# Fitting a nanobody to a DNA repair methyltransferase

A protein surface that mixes greasy and charged side chains poses a chemical problem: a binder must shield the former from water without stranding the latter. This site on the methylated-DNA--protein-cysteine methyltransferase from Coriobacteriales set leucines, a tryptophan and a methionine among acidic residues and arginines.

Target sequence: MMYSTYEPTLIAPLVLGSEDGTSLCACQFTSGRDAAKFCWDGAERSDQAPVFCQARSWLDRYFAGEAPDPTRLCLAPRGTTFQQAVWEALLTIPYGQTVTYGWVARRVSDMRGSRTSPRAVGGAVGANPIGIIVPCHRVVGADGSLTGFGGGIKAKVALLEHEGVALTGLTVPTRGTAL

Starting nanobody: QVQLVESGGGLVQAGGSLRLSCAASGLTFGLYAMAWFRRAPGKEREFVAAIRLGLGTTYYADSVKGRFTISRDHAKNTVSLQMNSLRPEDTAVYYCAATRKFEYRRLGLPDFYDYWGQGTRVTVSA

Predicted complex (target, then binder):
């Protein structure tokens, strides 16, 4: 396992991870619940690995206000086949837009040919190992709730505002594990 | 204009190995699924393997599982098929195909794919 970091001004630093130096398996928030989610002890720091140079370049464009195409990066998140289907659906959410967990569930149902509930989807969205690039921050509750984001509510709000999403009608939870 | 060009076909003895390659141009590589199909003489096209290029998820026909490996190279916009432990029944023309459609259950169906290469011949001798 190799890692590097990215230090944007908008949010807390990110940890970038790769198993092979050519495909990205992690872009982890250092804020919120995700800060304790993955232990990088014993991983080799490799700032010059091509995958990390490419990921930092993509993030530079993103934080500069561009909408870079996440599928230009070689992404290889580890997960179950269900998690993979959910994360593929997330890749289709356009920059500057939000969708509900119900919307994601319908998309995954179409992909797999079987019904999927918003509740089942919620766990997989929260398990997304490649934050921002696989845009889990663009998923909100049917009532506009911003809960369930592993990077913490402040990061989610910052990313949505950065993308030009109007926050009217969205709710910021004052309690819960996603704070 | 999307173009797919297969290469790497040839004659090989049973038990041997061969690597096929499909070069893709005119597409946004990570938005596609790509697949290998094959057609033996007198038979219809048969699904071999597929890869969704966004996250690298792979799918295999039961007849090739454990022997064939599909892989992607984003830098070269290529998809490869490493074929090991080849058998005479693997003899066919192998076709590369591509689609932007999302339905995983349809990855094994030729009608699911919008673009096709011209094929590369693989012959496995006894």
């Amino acid at each position: 396992m190799m890692y590097s970091t990215y230090e944007p001004t908008l949010i807390a630093p990110l940890v970038l991870g790769s198993e092979d130096g050519t495909s990205l398996c992690a872009c982890q928030f250092t804020s919120g619940r995700d800060a304790a989610k993955f232990c990088w002890d014993g991983a080799e720091r490799s700032d010059q690995a091509p995958v990390f140079c490419q990921a930092r370049s993509w993030l530079d464009r993103y934080f500069a206000g561009e909408a870079p195409d996440p599928t230009r990066l070689c992404l290889a998140p580890r997960g179950t086949t269900f998690q993979q289907a959910v994360w593929e659906a997330l890749l289709t959410i356009p920059y500057g837009q939000t969708v509900t967990y119900g919307w994601v569930a319908r998309r995954v149902s179409d992909m797999r040919g079987s019904r999927t509930s918003p509740r089942a989807v919620g766990g997989a969205v929260g398990a997304n190992p490649i934050g921002i690039i696989v845009p889990c921050h663009r998923v909100v509750g049917a009532d506009g709730s911003l809960t369930g984001f592993g990077g913490g509510i402040k990061a989610k709000v910052a990313l949505l505002e950065h993308e030009g999403v109007a926050l009217t009608g969205l709710t910021v939870p004052t309690r819960g594990t996603a704070l | 204009q999307v173009q797919l060009v297969e290469s790497g076909g040839g004659l090989v003895q049973a038990g041997g190995s061969l690597r096929l390659s499909c070069a893709a141009s005119g597409l946004t590589f990570g938005l596609y699924a790509m697949a290998w199909f094959r057609r033996a003489p007198g038979k219809e096209r048969e699904f071999v393997a597929a890869i969704r290029l966004g996250l690298g998820t792979t799918y295999y026909a039961d007849s090739v599982k454990g022997r064939f490996t599909i892989s992607r190279d984003h830098a070269k916009n290529t998809v490869s098929l490493q074929m090991n432990s080849l058998r005479p029944e693997d003899t066919a023309v192998y076709y590369c195909a591509a689609t932007r459609k999302f339905e995983y259950r349809r990855l094994g169906l030729p009608d699911f794919y919008d673009y096709w290469g011209q094929g590369t011949r693989v012959t496995v001798s006894a």

All structures and binding outcomes here were computed, not measured. Numbering runs sequentially along each chain, with no antibody scheme.

The nanobody initially engaged the site through its three binding loops (CDR1, CDR2 and CDR3) and some framework. At each step, a script applied substitutions to the current lead, the best design so far.

## 1. L31M+L55Y+E103K

The binder's Leu31 (CDR1) rested on target Thr71, and its Glu103 (CDR3) grazed target Asp110 and Met111. Its Leu55 (CDR2) sat in a mostly hydrophobic target patch of Leu75, Pro77, Trp87, Glu88 and Leu91.

The predicted binding outcome, compared with the starting design, was a large loss. The model could not place the variant reliably, so contacts offered no explanation.

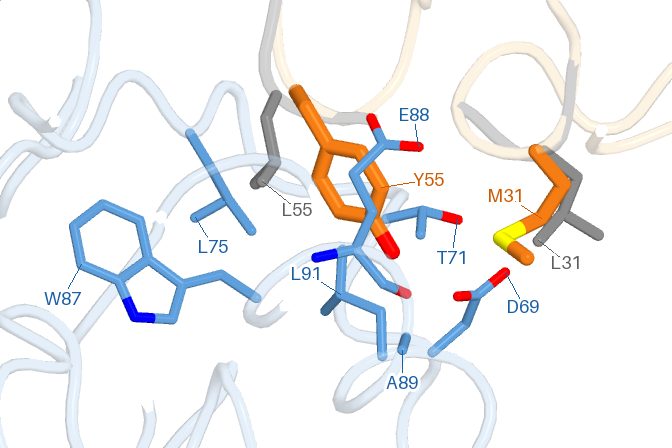
L55Y and L31M overlaid on the earlier pose near target Thr71, Trp87 and Leu91, with old side chains gray, new ones orange and target residues blue. These views use one predicted model apiece and draw its polar contacts as dashes; the description keeps to bonds found in a majority of the models.

## 2. L55F+F102L+R105T

Binder Leu55 occupied the hydrophobic patch. In CDR3, Phe102 lay against target Thr92 and Arg107, and Arg105 against target Arg112 and Gly113.

The model reported essentially unaltered binding, and the current lead stayed. Phe55 kept the patch and added target Val134, Leu102 met target Arg107 and Met111, and Thr105 made only glancing contact. Gains and losses in packing may have cancelled.

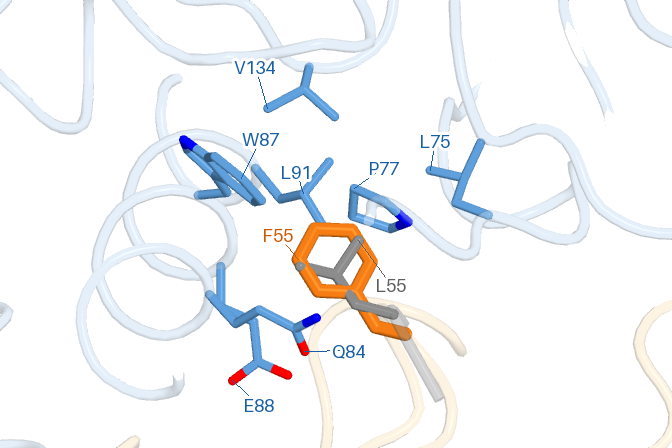
L55F beside target Leu75, Trp87, Leu91 and Val134.

## 3. R52N+G54L+E103I

In CDR2, Arg52 formed a salt bridge with target Glu88, and Gly54 brushed target Leu75. Binder Glu103 skimmed target Asp110 and Met111.

Basically, these substitutions pushed predicted binding sharply downward. No dependable pose emerged. Short, neutral asparagine cannot replace a salt bridge, which plausibly contributed.

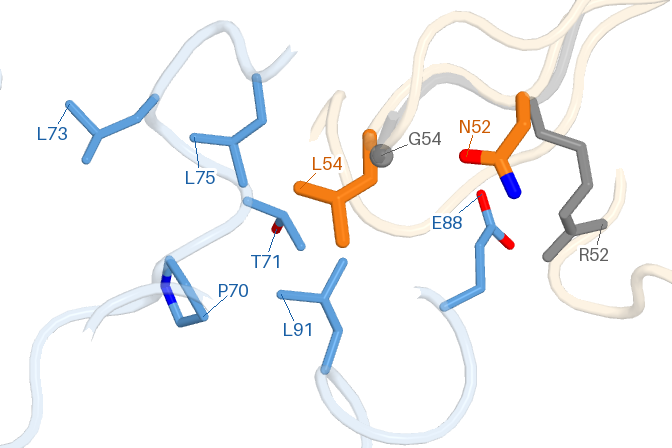
G54L and R52N overlaid on the earlier pose near target Leu75, Glu88 and Leu91.

## 4. G30S+L55I+Y104P

Binder Gly30 (CDR1) grazed target Thr71, and Leu55 covered the patch. Tyr104 (CDR3) leaned on target Ala85 and Met111, hydrogen-bonding to Glu88 and, backbone to backbone, to Met111.

The changes made the nanobody bind far worse in the model, with no settled placement. Proline lacks both tyrosine's hydroxyl and a backbone NH, making it a reasonable suspect.

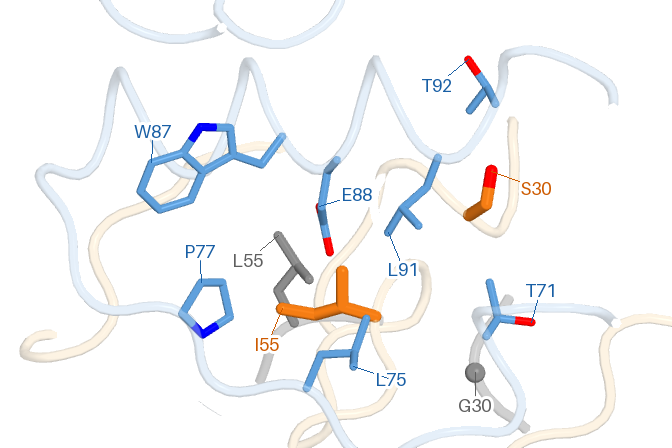
L55I and G30S with target Thr71, Leu75 and Trp87.

## 5. G56N+T57S+F102L+R105P

In CDR2, Gly56 and Thr57 lightly touched target Leu75 and Gln84, respectively. Binder Phe102 contacted target Thr92 and Arg107, while Arg105 met target Arg112 and Gly113.

Against the current lead, the computed result was a heavy loss, and the pose was uncertain. Since F102L had been tolerated in step 2, losing a flexible glycine or adding a rigid proline may have distorted a loop.

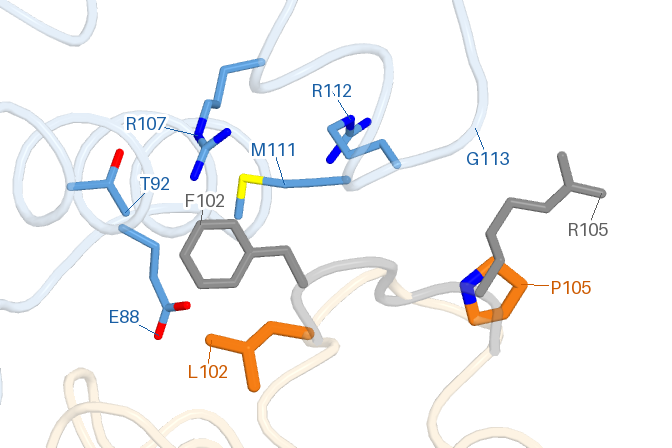
F102L and R105P overlaid on the earlier pose near target Arg107, Met111 and Arg112.

## 6. G30Q+L55V+E103F+Y104Q

Binder Gly30 and Glu103 sat at the fringe, near target Thr71 and Met111, respectively. Leu55 held the patch, and Tyr104 bonded to target Glu88 and Met111.

The model returned severely impaired binding and no trustworthy pose. Valine and glutamine probably offered too little nonpolar surface at two closely packed positions.

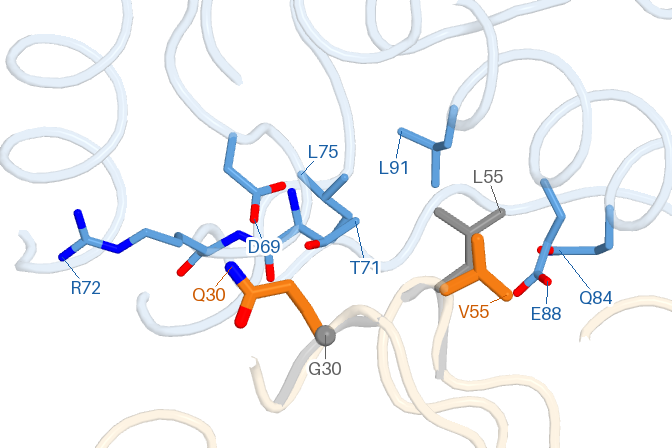
L55V and G30Q overlaid on the earlier pose near target Thr71, Leu75 and Leu91.

## 7. G30S+L55I+G56Y

Binder Gly30 and Gly56 skimmed target Thr71 and Leu75, respectively, while Leu55 nestled in the patch.

The trio drove expected binding far downward, leaving the contacts unresolved. Isoleucine branches closer to the backbone than leucine and may have fitted poorly, though tyrosine could also have crowded CDR2.

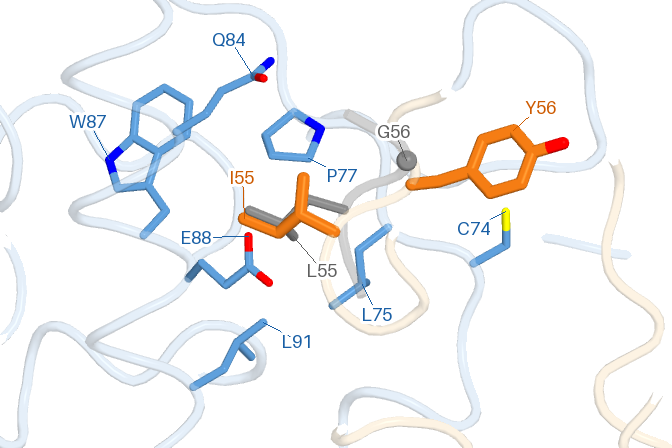
L55I and G56Y with target Leu75, Pro77, Gln84 and Trp87.

## 8. G30Y+L55K+T57N+Y104M

Binder Gly30 and Thr57 just reached target Thr71 and Gln84, respectively. Leu55 supplied patch contacts, and Tyr104 hydrogen-bonded to target Glu88 and Met111.

This nanobody was predicted to bind worse, and its placement was unclear. Putting a charge at the greasy patch and removing tyrosine's hydroxyl were both likely costs.

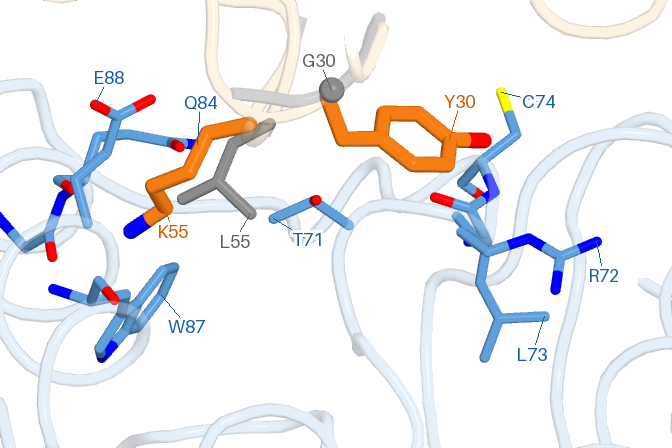
L55K and G30Y overlaid on the earlier pose near target Thr71, Gln84 and Trp87.

## 9. R52N+G54T+G56L

Binder Arg52 paired with target Glu88, and both glycines brushed target Leu75.

Relative to the current lead, the modelled outcome was a large loss, without a reliable pose. As in step 3, removing the salt bridge could not be separated from adding bulk to CDR2.

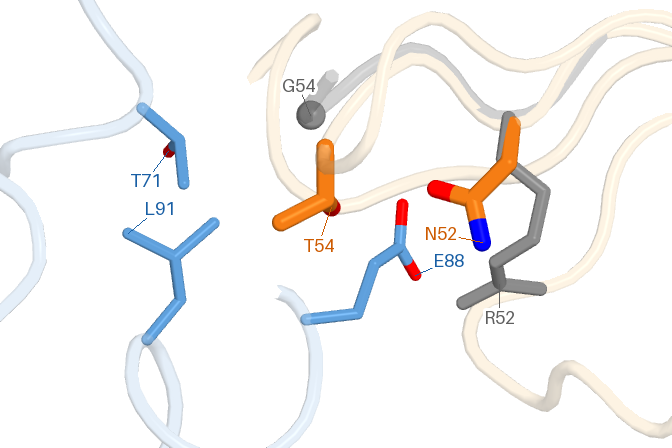
R52N and G54T overlaid on the earlier pose near target Thr71, Glu88 and Leu91.

## 10. L55F+T57S+F102L

Binder Leu55 lay in the patch, Thr57 grazed target Gln84, and Phe102 rested on target Thr92 and Arg107.

The model indicated roughly unchanged binding, so the starting design remained the current lead. Phe55 again reached target Val134, Ser57 still grazed Gln84, and Leu102 traded target Thr92 for Met111. These substitutions probably preserved enough of the original chemistry to be tolerated.

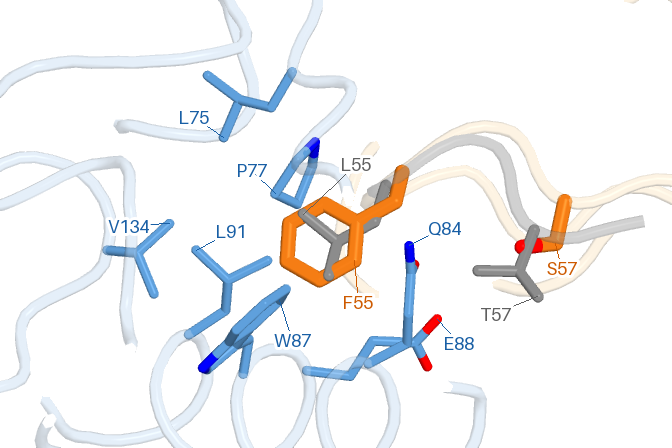
L55F and T57S with target Gln84, Trp87 and Val134.

## 11. G30D+L55I+T57S+Y104V

Binder Gly30 and Thr57 had faint contacts with target Thr71 and Gln84. Leu55 pressed into the patch, and Tyr104 engaged target Ala85, Glu88 and Met111.

Together, the substitutions sent computed binding steeply downward. No clear pose resulted, but valine could not have kept tyrosine's side-chain hydrogen bond, and isoleucine was again suspect.

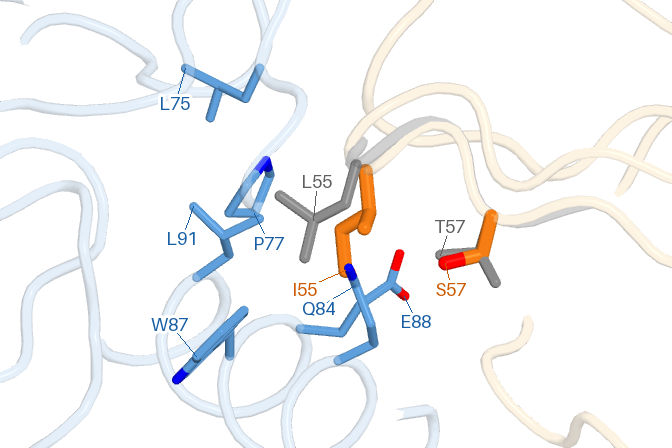
L55I and T57S overlaid on the earlier pose near target Leu75, Gln84 and Trp87.

## 12. Y32F+K101E+F102L

Binder Tyr32 (CDR1) and Lys101 (CDR3) had no persistent target contact, while Phe102 lay on target Thr92 and Arg107.

The changes made the nanobody bind better in the prediction, and it became the current lead. Leu102 settled against target Met111, while Phe32 and Glu101 found no steady partner. Contacts did not explain the gain, which might have reflected loop shape or overall charge.

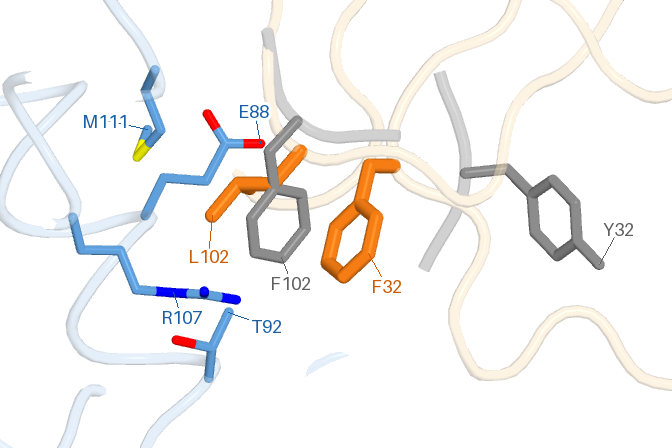
F102L and Y32F with target Thr92, Arg107 and Met111.

## 13. F29E+F32R+G54A+E101K

Binder Phe29 (CDR1) skimmed target Asp69 and Thr71, and Gly54 brushed target Leu75. Phe32 and Glu101 had no lasting partners.

Compared with the new lead, the predicted outcome was a loss, and the variant was dropped. Yet Glu29 formed a salt bridge with target Arg72, Arg32 grazed target Thr92, Ala54 made light contacts, and binder Arg105 gained a backbone hydrogen bond to target Met111. These additions did not explain the decline; positive charge at 32 or 101 may have outweighed them.

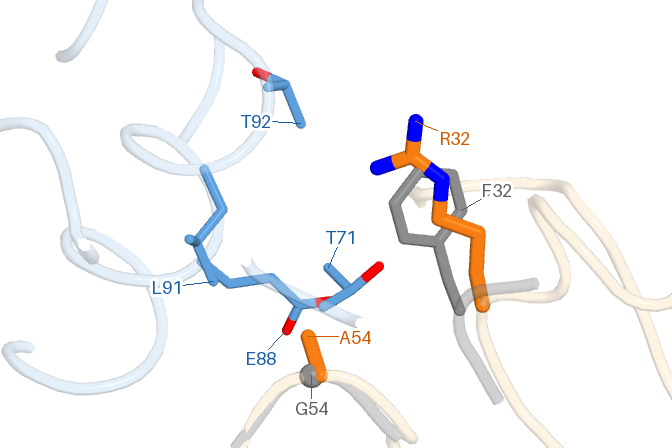
G54A and F32R with target Thr71, Glu88, Leu91 and Thr92.

## 14. G54A+L55F+E103S+R105E

Binder Gly54 brushed target Leu75, next to Leu55 in the patch. Glu103 grazed target Asp110 and Met111, and Arg105 lay against target Arg112 and Gly113.

The model reported improved binding, and all four substitutions were carried forward. Ala54 packed against target Glu88, Phe55 covered the patch plus target Gln84, Ser103 skimmed target Met111, and Glu105 rested on target Arg112. Fuller packing and relief of arginine-arginine repulsion could both have helped, although L55F had brought no net gain in earlier combinations.

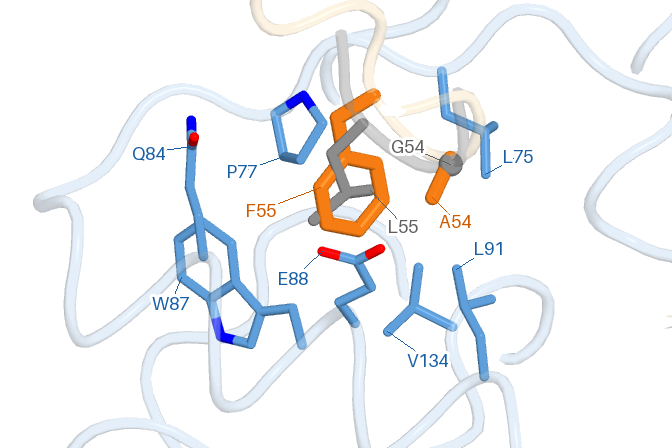
L55F and G54A with target Gln84, Trp87, Glu88 and Leu91.

## 15. F32Y+F55Y+L102V+E105D

In the current lead, Phe32 now rested on target Thr92, and Phe55 filled the patch. Leu102 contacted target Glu88 and Met111, and Glu105 met target Arg112.

Basically, this set pushed predicted binding far downward and was discarded. Tyr55 hydrogen-bonded to the backbone of target Trp87, but Tyr32 and Asp105 lost steady contact, and Val102 kept only Met111. Shorter side chains and the cost of taking hydroxyls out of water may have outweighed the new bond.

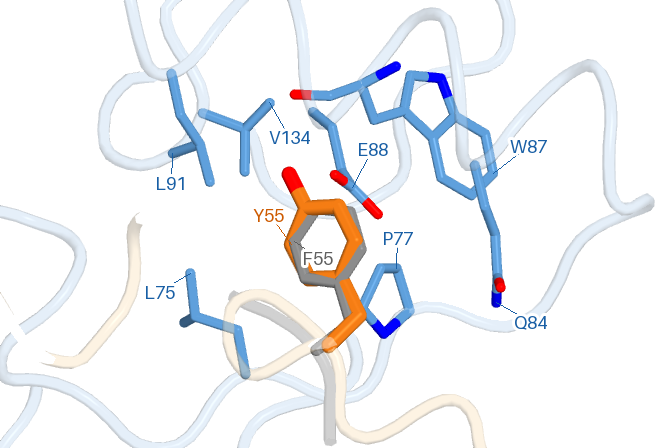
F55Y beside target Leu75, Trp87, Leu91 and Val134.

## 16. F29N+F32L+S103M

Binder Phe29 lay on target Asp69, Phe32 rested on target Thr92, and Ser103 skimmed target Met111.

These substitutions made the nanobody bind far better in the model, and they were kept. Asn29 and Leu32 retained the same partners, while Met103 only grazed target Asp110 and Met111. In the framework, binder Arg72 gained a hydrogen bond to the backbone of target Thr71, and binder His74 switched its hydrogen bond from Thr71 to target Arg72. Smaller CDR1 side chains may have let the framework settle closer.

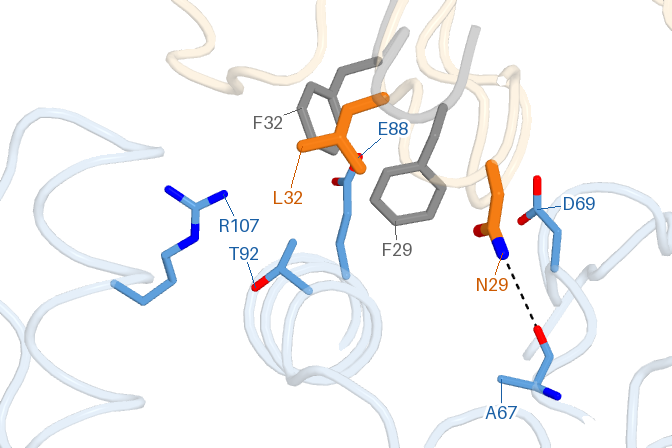
F29N and F32L with target Asp69, Thr92 and Arg107.

## What this target wants

The best design came from step 16. It carried F29N+Y32L+G54A+L55F+K101E+F102L+E103M+R105E and was predicted to bind far better than the start, with a confidently modelled interface.

Final sequence: QVQLVESGGGLVQAGGSLRLSCAASGLTNGLLAMAWFRRAPGKEREFVAAIRLAFGTTYYADSVKGRFTISRDHAKNTVSLQMNSLRPEDTAVYYCAATRELMYERLGLPDFYDYWGQGTRVTVSA

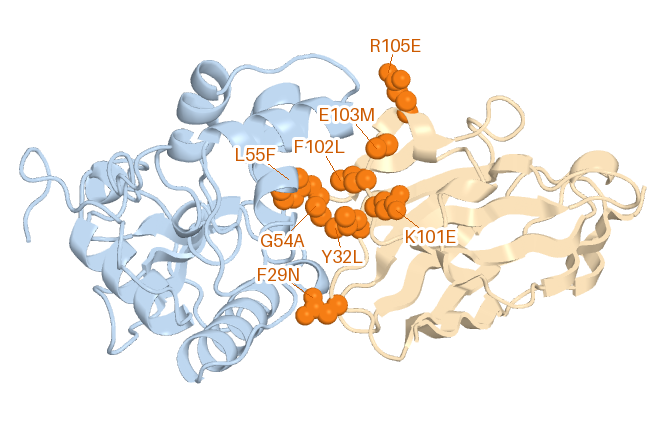
The final complex, with the target pale blue, the binder pale orange and side chains changed from the start as orange spheres.

Substitutions always came in groups, so preferences at single positions remain inferences. The predictions favored leucine or phenylalanine at binder position 55 for the hydrophobic patch, with Arg52 and Tyr104 giving target Glu88 a salt bridge and a hydrogen bond. Ala54 and Leu102 packed around that same glutamate, and Leu102 and Tyr104 covered target Met111.

At the edges, the favored design had a compact polar residue at 29, an aliphatic one at 32, methionine at 103 and glutamates at 101 and 105. Its framework residues Arg72, His74, Ala75 and Asn77 held the target stretch from Thr71 to Cys74.

The predictions disfavored every combination that replaced binder Arg52 or Tyr104, put anything larger than alanine at 54, replaced Gly56, or gave position 55 a beta-branched, charged or hydroxyl-bearing side chain.